Client: What chemical problem does this site on a bacterial adenosine monophosphate-protein transferase pose?

Consultant: A binder must cover exposed aromatic and aliphatic side chains while accommodating acidic and polar groups nearby. All structures and binding effects discussed here come from computation, not measurement.

Client: The target sequence is: MQLTTVKIDKPEDINFILGQSHFIKTVEDIHETLVQSVPGIKFGLAFCEASGAMLVRWTGTDESMIELAKRNALALSAGHSFILFLGAGFFPVNILNAIKMVPEVCRIFCATSNPVEVVIAETDQGRGIMGVIDGAKSQGVEDANGIAWRKELLRKIGYKL

The starting 92-residue minibinder, our first baseline, is: SDEFEADARSRRGDDEDRLRVFAFRVRDPRTGRRVVFVGIVLTANGNRFQLAFDNLRRALRAVEGLREFLADASPEIRDALARLLDWLEESQ

The two are predicted to dock like this:
């Protein structure tokens, strides 16, 4: 078994979701879910078929997001993985719960706009996603001033009461 | 216009403050109502935040709160928030 990393190739501040599902209809089901949840959503989605032809299957509403999805899915080549890129102005919080409710979706590895490295285990059988390195490592623990600042921000913008 | 974007930057010493806004409005085909989506990427005082709102009322409240929270920000950042507020108020 070999462990390697694959860096996700994307523009700054573009969000993506990396997950696993168990069936080829994933591209159609997620497509339907997204357009029903967010009118006018711009995205690209790719799914790595794990048997049969073993092709990257794809869909989307935005050509540049579709190209990102195809390129990164092929770079990963991890069976039953899917990768979804959201165009500028679209965020995981708008659609992440809807994706989790799709019956064949098994797990979400990350939902982020950070730089990501995907940890891949490779054997003679194929490639598996072991996890993700999502952004930078921790630099410390917030203090009382940081806590107060965070609580004030969240309440001023209406995320919390 | 049904889309709004802003990318305001301000550098003070070694730090850069940045406000990026992506906002749009579309007609929900199910209800016929206009739906507003607002995404904000804020870098300030070494912190980076992504904020998202899919409701006009909540977006208005959040932008008003951000203007108060960032009252001492650069003119560029304050102007971008003011323009976003005007754009949102046109959506009412």
């Amino acid at each position: 078994m070999q462990l390697t990393t694959v860096k996700i190739d994307k523009p700054e501040d573009i969000n993506f979701i990396l997950g696993q599902s168990h069936f080829i209809k994933t591209v159609e089901d997620i497509h339907e879910t997204l357009v029903q949840s967010v009118p006018g959503i711009k995205f690209g989605l790719a799914f790595c078929e794990a048997s049969g032809a073993m092709l990257v299957r794809w869909t989307g509403t935005d050509e540049s997001m579709i190209e990102l999805a195809k390129r990164n899915a092929l770079a990963l080549s991890a069976g039953h993985s899917f990768i979804l890129f959201l165009g500028a102005g679209f965020f995981p919080v708008n659609i992440l719960n809807a994706i989790k409710m799709v019956p064949e979706v098994c797990r979400i590895f990350c939902a982020t706009s950070n730089p990501v490295e995907v940890v891949i285990a490779e054997t003679d059988q194929g490639r598996g996603i072991m996890g993700v390195i999502d952004g930078a490592k921790s630099q410390g623990v917030e203090d009382a001033n940081g806590i107060a600042w965070r609580k004030e921000l969240l309440r001023k913008i209406g995320y919390k009461l | 216009s049904d889309e709004f974007e802003a990318d305001a930057r301000s550098r003070r010493g070694d730090d850069e403050d940045r406000l990026r806004v992506f906002a749009f409005r579309v007609r929900d085909p199910r209800t016929g109502r206009r739906v507003v989506f607002v995404g904000i990427v804020l870098t300030a005082n070494g912190n980076r935040f992504q904020l998202a709102f899919d409701n006009l009322r909540r977006a208005l409240r959040a932008v008003e709160g951000l203007r108060e929270f960032l009252a001492d920000a650069s003119p560029e950042i304050r102007d971008a928030l003011a323009r976003l507020l005007d754009w949102l108020e046109e959506s009412q």

For the first step, is D54→N a gain, a loss or a wash?

Consultant: A predicted wash. This binder loop residue only grazes the target's N94 as either acid or amide, so its charge seems unimportant. The baseline stays.

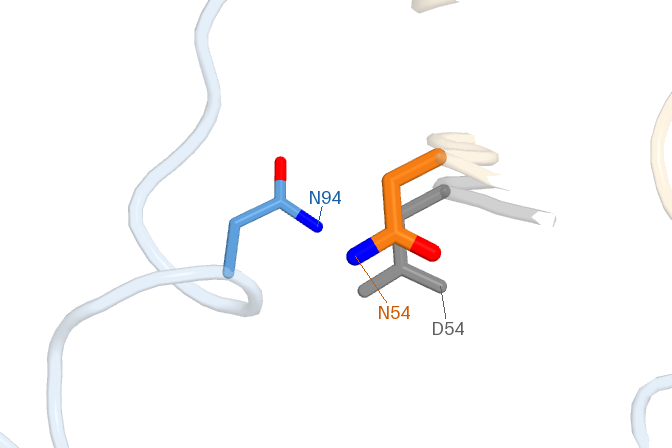
D54→N beside the target's N94, with the old side chain gray, the new one orange and target residues blue. Each close-up shows one of several predicted models, with close polar atoms joined by dashes; the text counts only contacts that most of the models share.

Client: How does G65→W alter recognition of the target?

Consultant: Predicted recognition worsens. G65, in the binder's first helix, sits just within reach of the target's K156. With tryptophan, no reliable pose emerges, perhaps because the ring has no room.

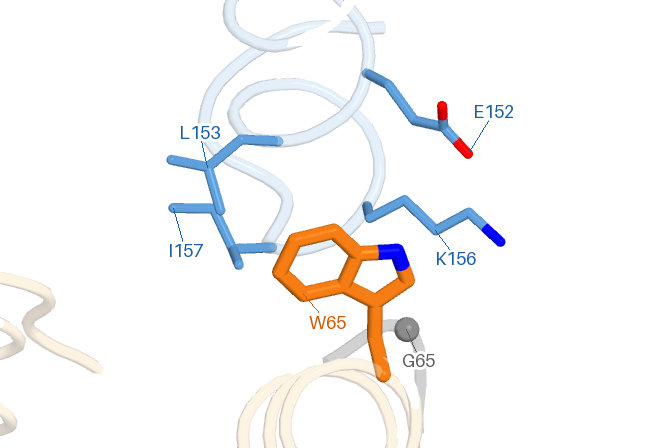
G65→W with the target's E152, L153, K156 and I157.

Client: Does D15→V/V41→I favour binding or disfavour it?

Consultant: The prediction favours it, making this the baseline. Binder position 15 has no stable contact either way. On strand 3, valine only brushes the target's D13, whereas isoleucine rests against D13 and F91. Its extra carbon plausibly fills a gap, though neither mutation is tested alone.

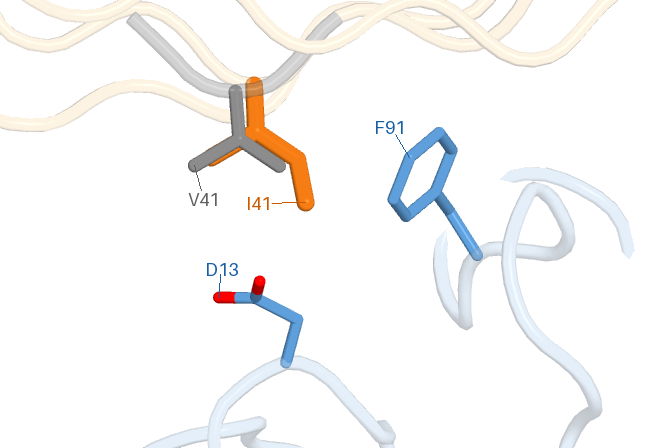
V41→I with the target's D13 and F91.

Client: Is F22→W/F53→H expected to enhance or reduce affinity?

Consultant: Expected to reduce it. On strand 2, tryptophan keeps the target's A88 and G89 and adds F91. On strand 4, histidine keeps the target's Y159 and adds a hydrogen bond to its I157 backbone. These added contacts don't explain the loss.

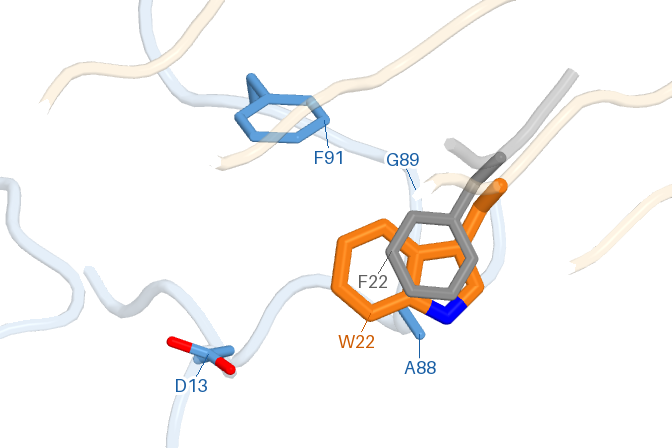
F22→W with the target's D13, A88, G89 and F91.

Client: Does R18→K/R30→S bind more tightly than the baseline?

Consultant: No, predicted binding is weaker. Lysine on strand 2 turns marginal contact with the target's E12 and D13 into salt bridges, while serine in a loop loses a faint touch on its Q36. The cause is unclear.

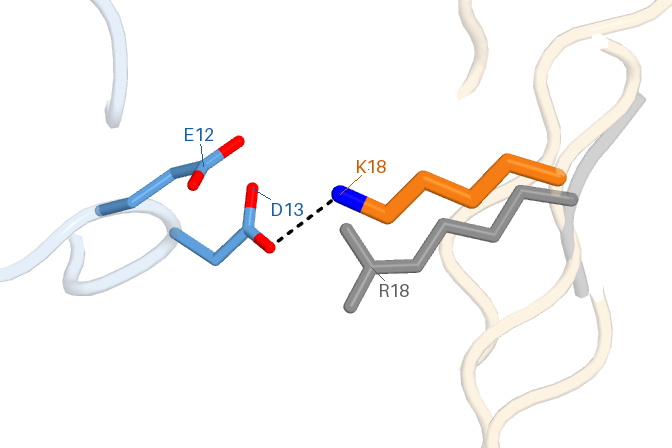
R18→K with the target's E12 and D13.

Client: And R18→M/R30→F: gain, loss or wash?

Consultant: A computed loss. Neither hydrophobic replacement holds a target contact. The binder's L51 gains the target's Y159, but its R48 loses a hydrogen bond to the target's S113. Both attempts to replace these arginines fare worse, without showing which matters.

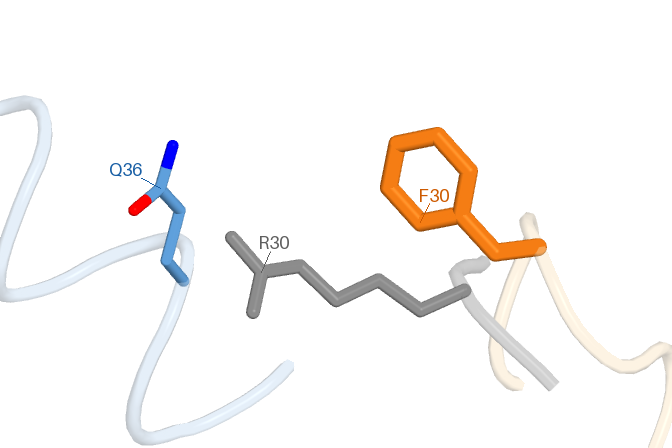
R30→F with the target's Q36.

Client: What does R61→L/F69→M do to recognition?

Consultant: It worsens in the prediction. In the first helix, position 61 gives up the target's G158 and merely skims K156. Methionine keeps phenylalanine's partners on the target: W149, E152, L153 and K156. The binder's P29 also leaves the target's P39, so the blame can't be assigned.

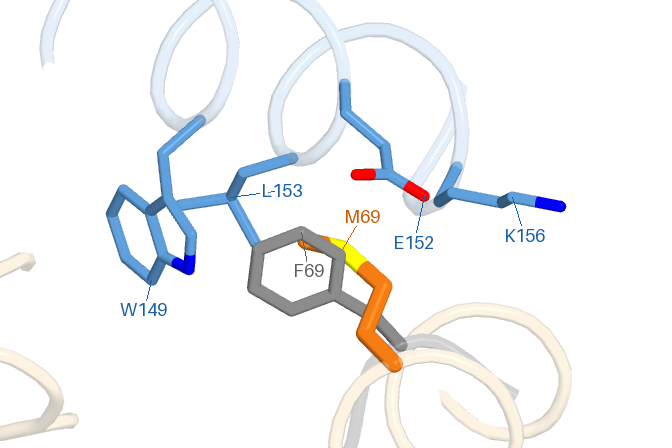
F69→M with the target's W149, E152, L153 and K156.

Client: Is binding favoured by N45→D/F69→L?

Consultant: It's predicted to be disfavoured. The target's W149 loses contact with binder loop position 45, with N47 and with position 69, where leucine also drops the target's K156. Uncovering that tryptophan is a plausible cost.

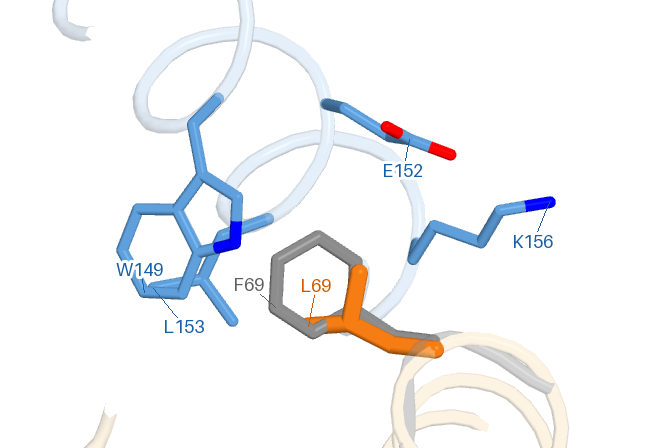
F69→L with the target's W149, E152, L153 and K156.

Client: Should Q50→Y raise or lower affinity?

Consultant: It's expected to lower it greatly. Q50, on binder strand 4, hydrogen-bonds to the target's N15 and S113 while lying against F91. Tyrosine yields no dependable pose, suggesting that a bulky ring fits this polar spot poorly.

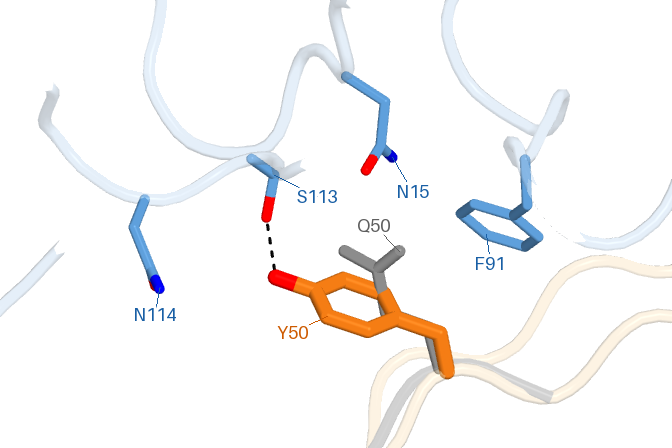
Q50→Y with the target's N15, F91, S113 and N114.

Client: Does F24→R bind more tightly than the baseline?

Consultant: No, modelled binding is essentially unchanged, so the baseline stays. On strand 2, arginine lies against the target's F90 as phenylalanine does. The binder's L51 gains the target's Y159, while its P29 and N45 lose the target's P39 and W149.

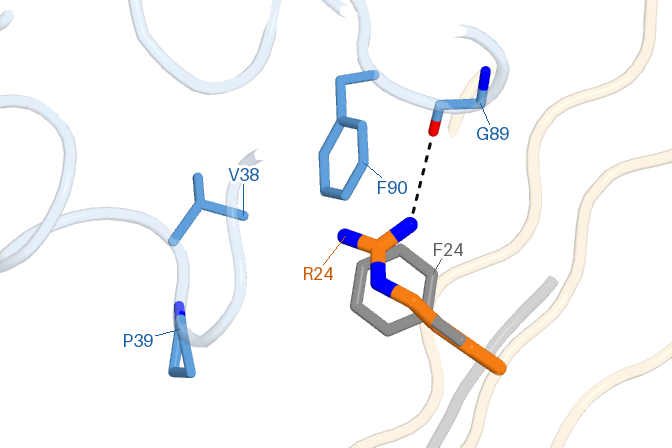
F24→R with the target's V38, P39, G89 and F90.

Client: A quick check on N47→L/Q50→L: gain, loss or wash?

Consultant: A large predicted loss, with no trustworthy pose. In the baseline, these strand 4 amides meet the target's W149 and its N15, F91 and S113, respectively. Leucine cannot make Q50's side-chain hydrogen bonds, a likely cost, though N47→L may contribute.

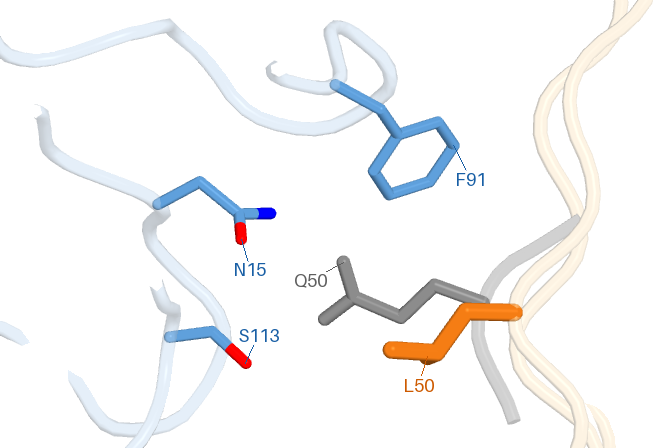
Q50→L, laid onto the earlier design's pose, with the target's N15, F91 and S113.

Client: How does F24→R/F37→Q affect recognition?

Consultant: Predicted recognition improves, and this becomes the baseline. R24 keeps the target's F90 and now hydrogen-bonds to its G89 backbone. On strand 3, Q37 trades packing against the target's V38 and P39 for a hydrogen bond to the P39 backbone. The binder's L51 again gains the target's Y159. Since F24→R alone is neutral, F37→Q seems to tip the balance, possibly only with the arginine present.

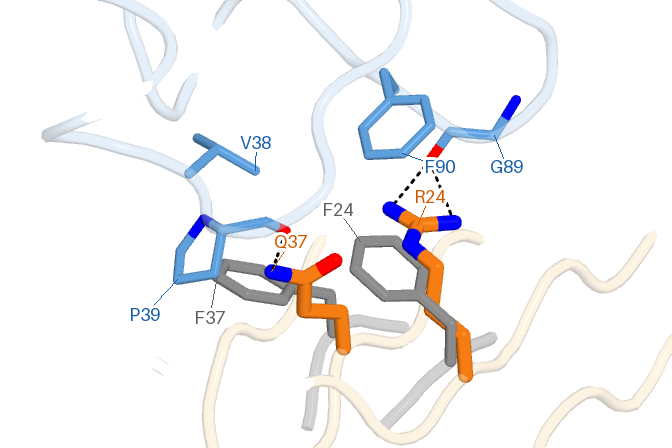
F24→R/F37→Q with the target's V38, P39, G89 and F90.

Client: Does R20→K favour binding or disfavour it?

Consultant: Neither, the prediction suggests, and R20 stays. Both side chains form a salt bridge from strand 2 to the target's D13, so either positive group seems adequate.

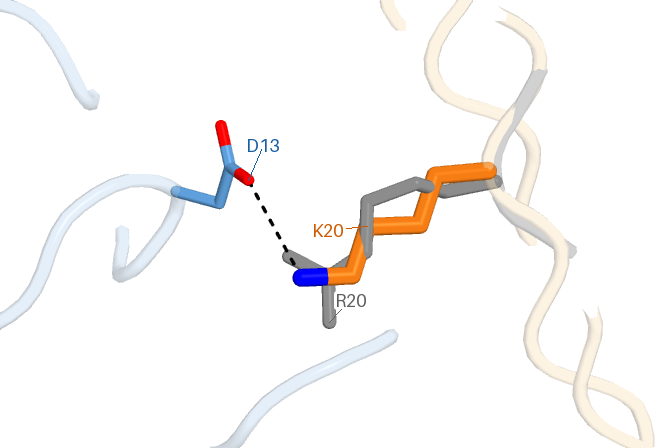
R20→K with the target's D13.

Client: Would Q50→S enhance or reduce affinity?

Consultant: A reduction is expected. Serine still touches the target's F91 but loses the hydrogen bonds to N15 and S113. It is polar, but probably too short.

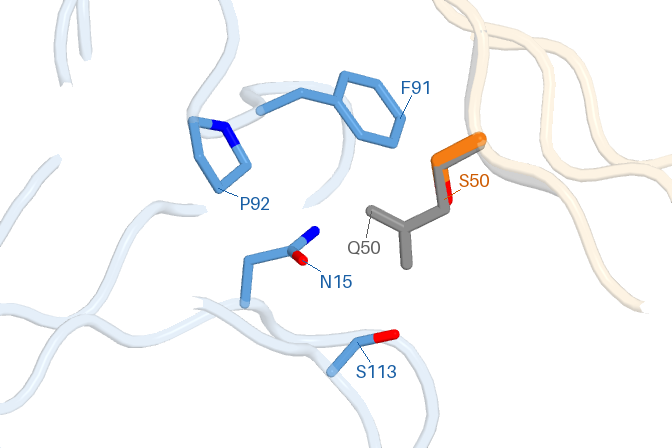
Q50→S with the target's N15, F91, P92 and S113.

Client: Is A52→P a tighter binder than the baseline?

Consultant: Yes, it's predicted to be tighter and becomes the baseline. On strand 4, proline keeps alanine's contact with the target's F91 and the backbone hydrogen bond to Y159, then adds V93 and N94. Its compact ring probably fills space and may stiffen the backbone.

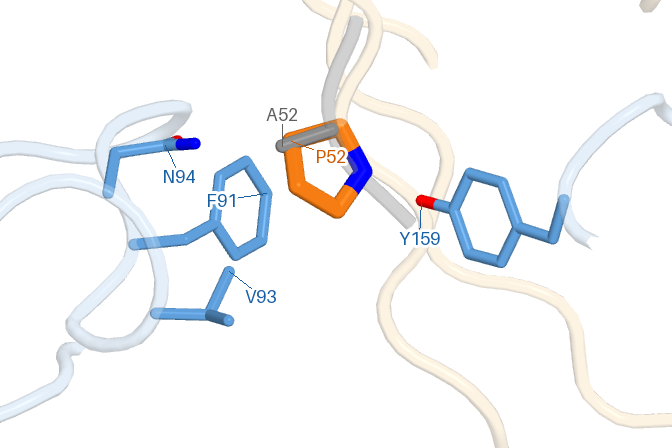
A52→P with the target's F91, V93, N94 and Y159.

Client: Is Q50→E a gain, a loss or a wash?

Consultant: A computed wash, so Q50 stays. Glutamate has glutamine's reach and preserves the target contacts, hydrogen-bonding to N15 and S113 and resting on F91. Length and hydrogen bonding seem to matter more than charge.

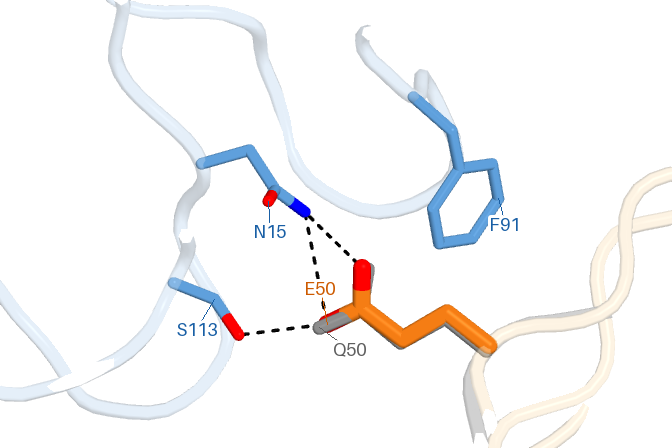
Q50→E with the target's N15, F91 and S113.

Client: How does Q50→E/E89→R alter recognition?

Consultant: Predicted recognition is unchanged, as is the baseline. E50 behaves as before, and position 89, in the binder's second helix, has no lasting target contact with either charge.

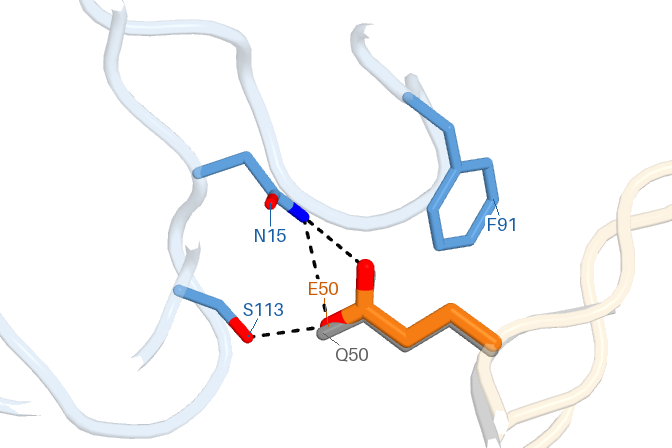
Q50→E, from the Q50→E/E89→R variant, with the target's N15, F91 and S113.

Client: Does R27→D/P52→H favour or disfavour binding?

Consultant: The prediction strongly disfavours it. Position 27, on strand 2, hardly meets the target's P39 either way. Histidine keeps the backbone bond to the target's Y159 and hydrogen-bonds to N94, but loses proline's packing against F91, V93 and N94. That may be the cost, although the charge reversal could also matter.

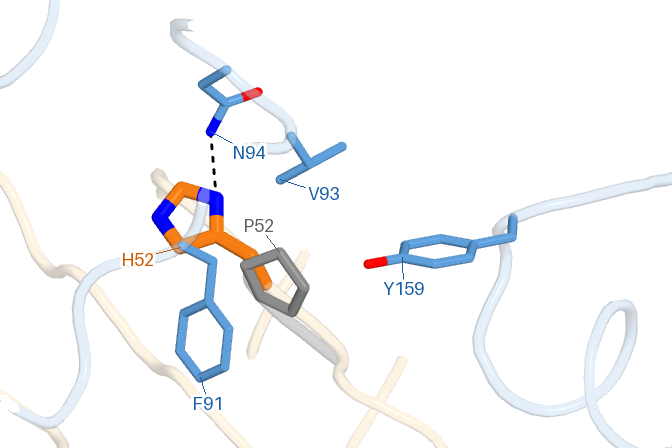
P52→H with the target's F91, V93, N94 and Y159.

Client: Which design is best overall?

Consultant: The one carrying D15→V/F24→R/F37→Q/V41→I/A52→P. It is predicted to bind far better than the start, with a confidently modelled interface. Its sequence is: SDEFEADARSRRGDVEDRLRVFARRVRDPRTGRRVVQVGIILTANGNRFQLPFDNLRRALRAVEGLREFLADASPEIRDALARLLDWLEESQ

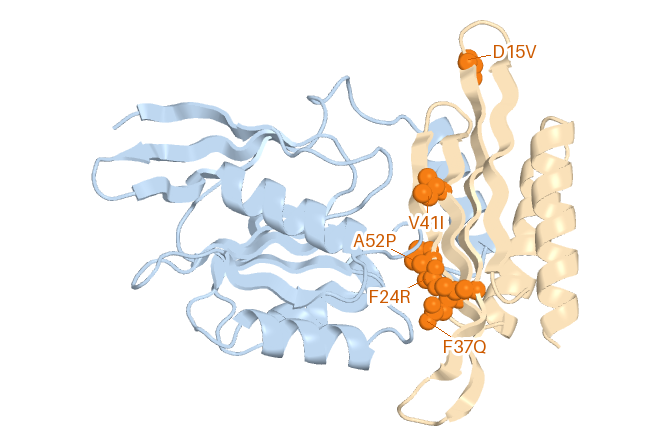
The final complex, with the target pale blue, the binder pale orange and side chains that differ from the start as orange spheres.

Client: So what does this target want from a binder?

Consultant: The predictions favour compact hydrophobic packing around the target's F91, supplied by the binder's I41 and P52. Between them, binder position 50 needs glutamine or glutamate to reach the target's N15 and S113.

The target's helical patch of W149, L153 and I157, with nearby Y159, is covered by the binder's F49, L51, F53, L66 and F69. The binder's R48 and a positive side chain at 20 pair with the target's D13, while R24 and Q37 together offer hydrogen bonds to the target backbone at G89 and P39.

The predictions argue against tryptophan at binder position 65 and short or bulky side chains at 50. More tentatively, since those mutations come in pairs, avoid leucine at 50, histidine at 52, replacing F69, or removing both R18 and R30.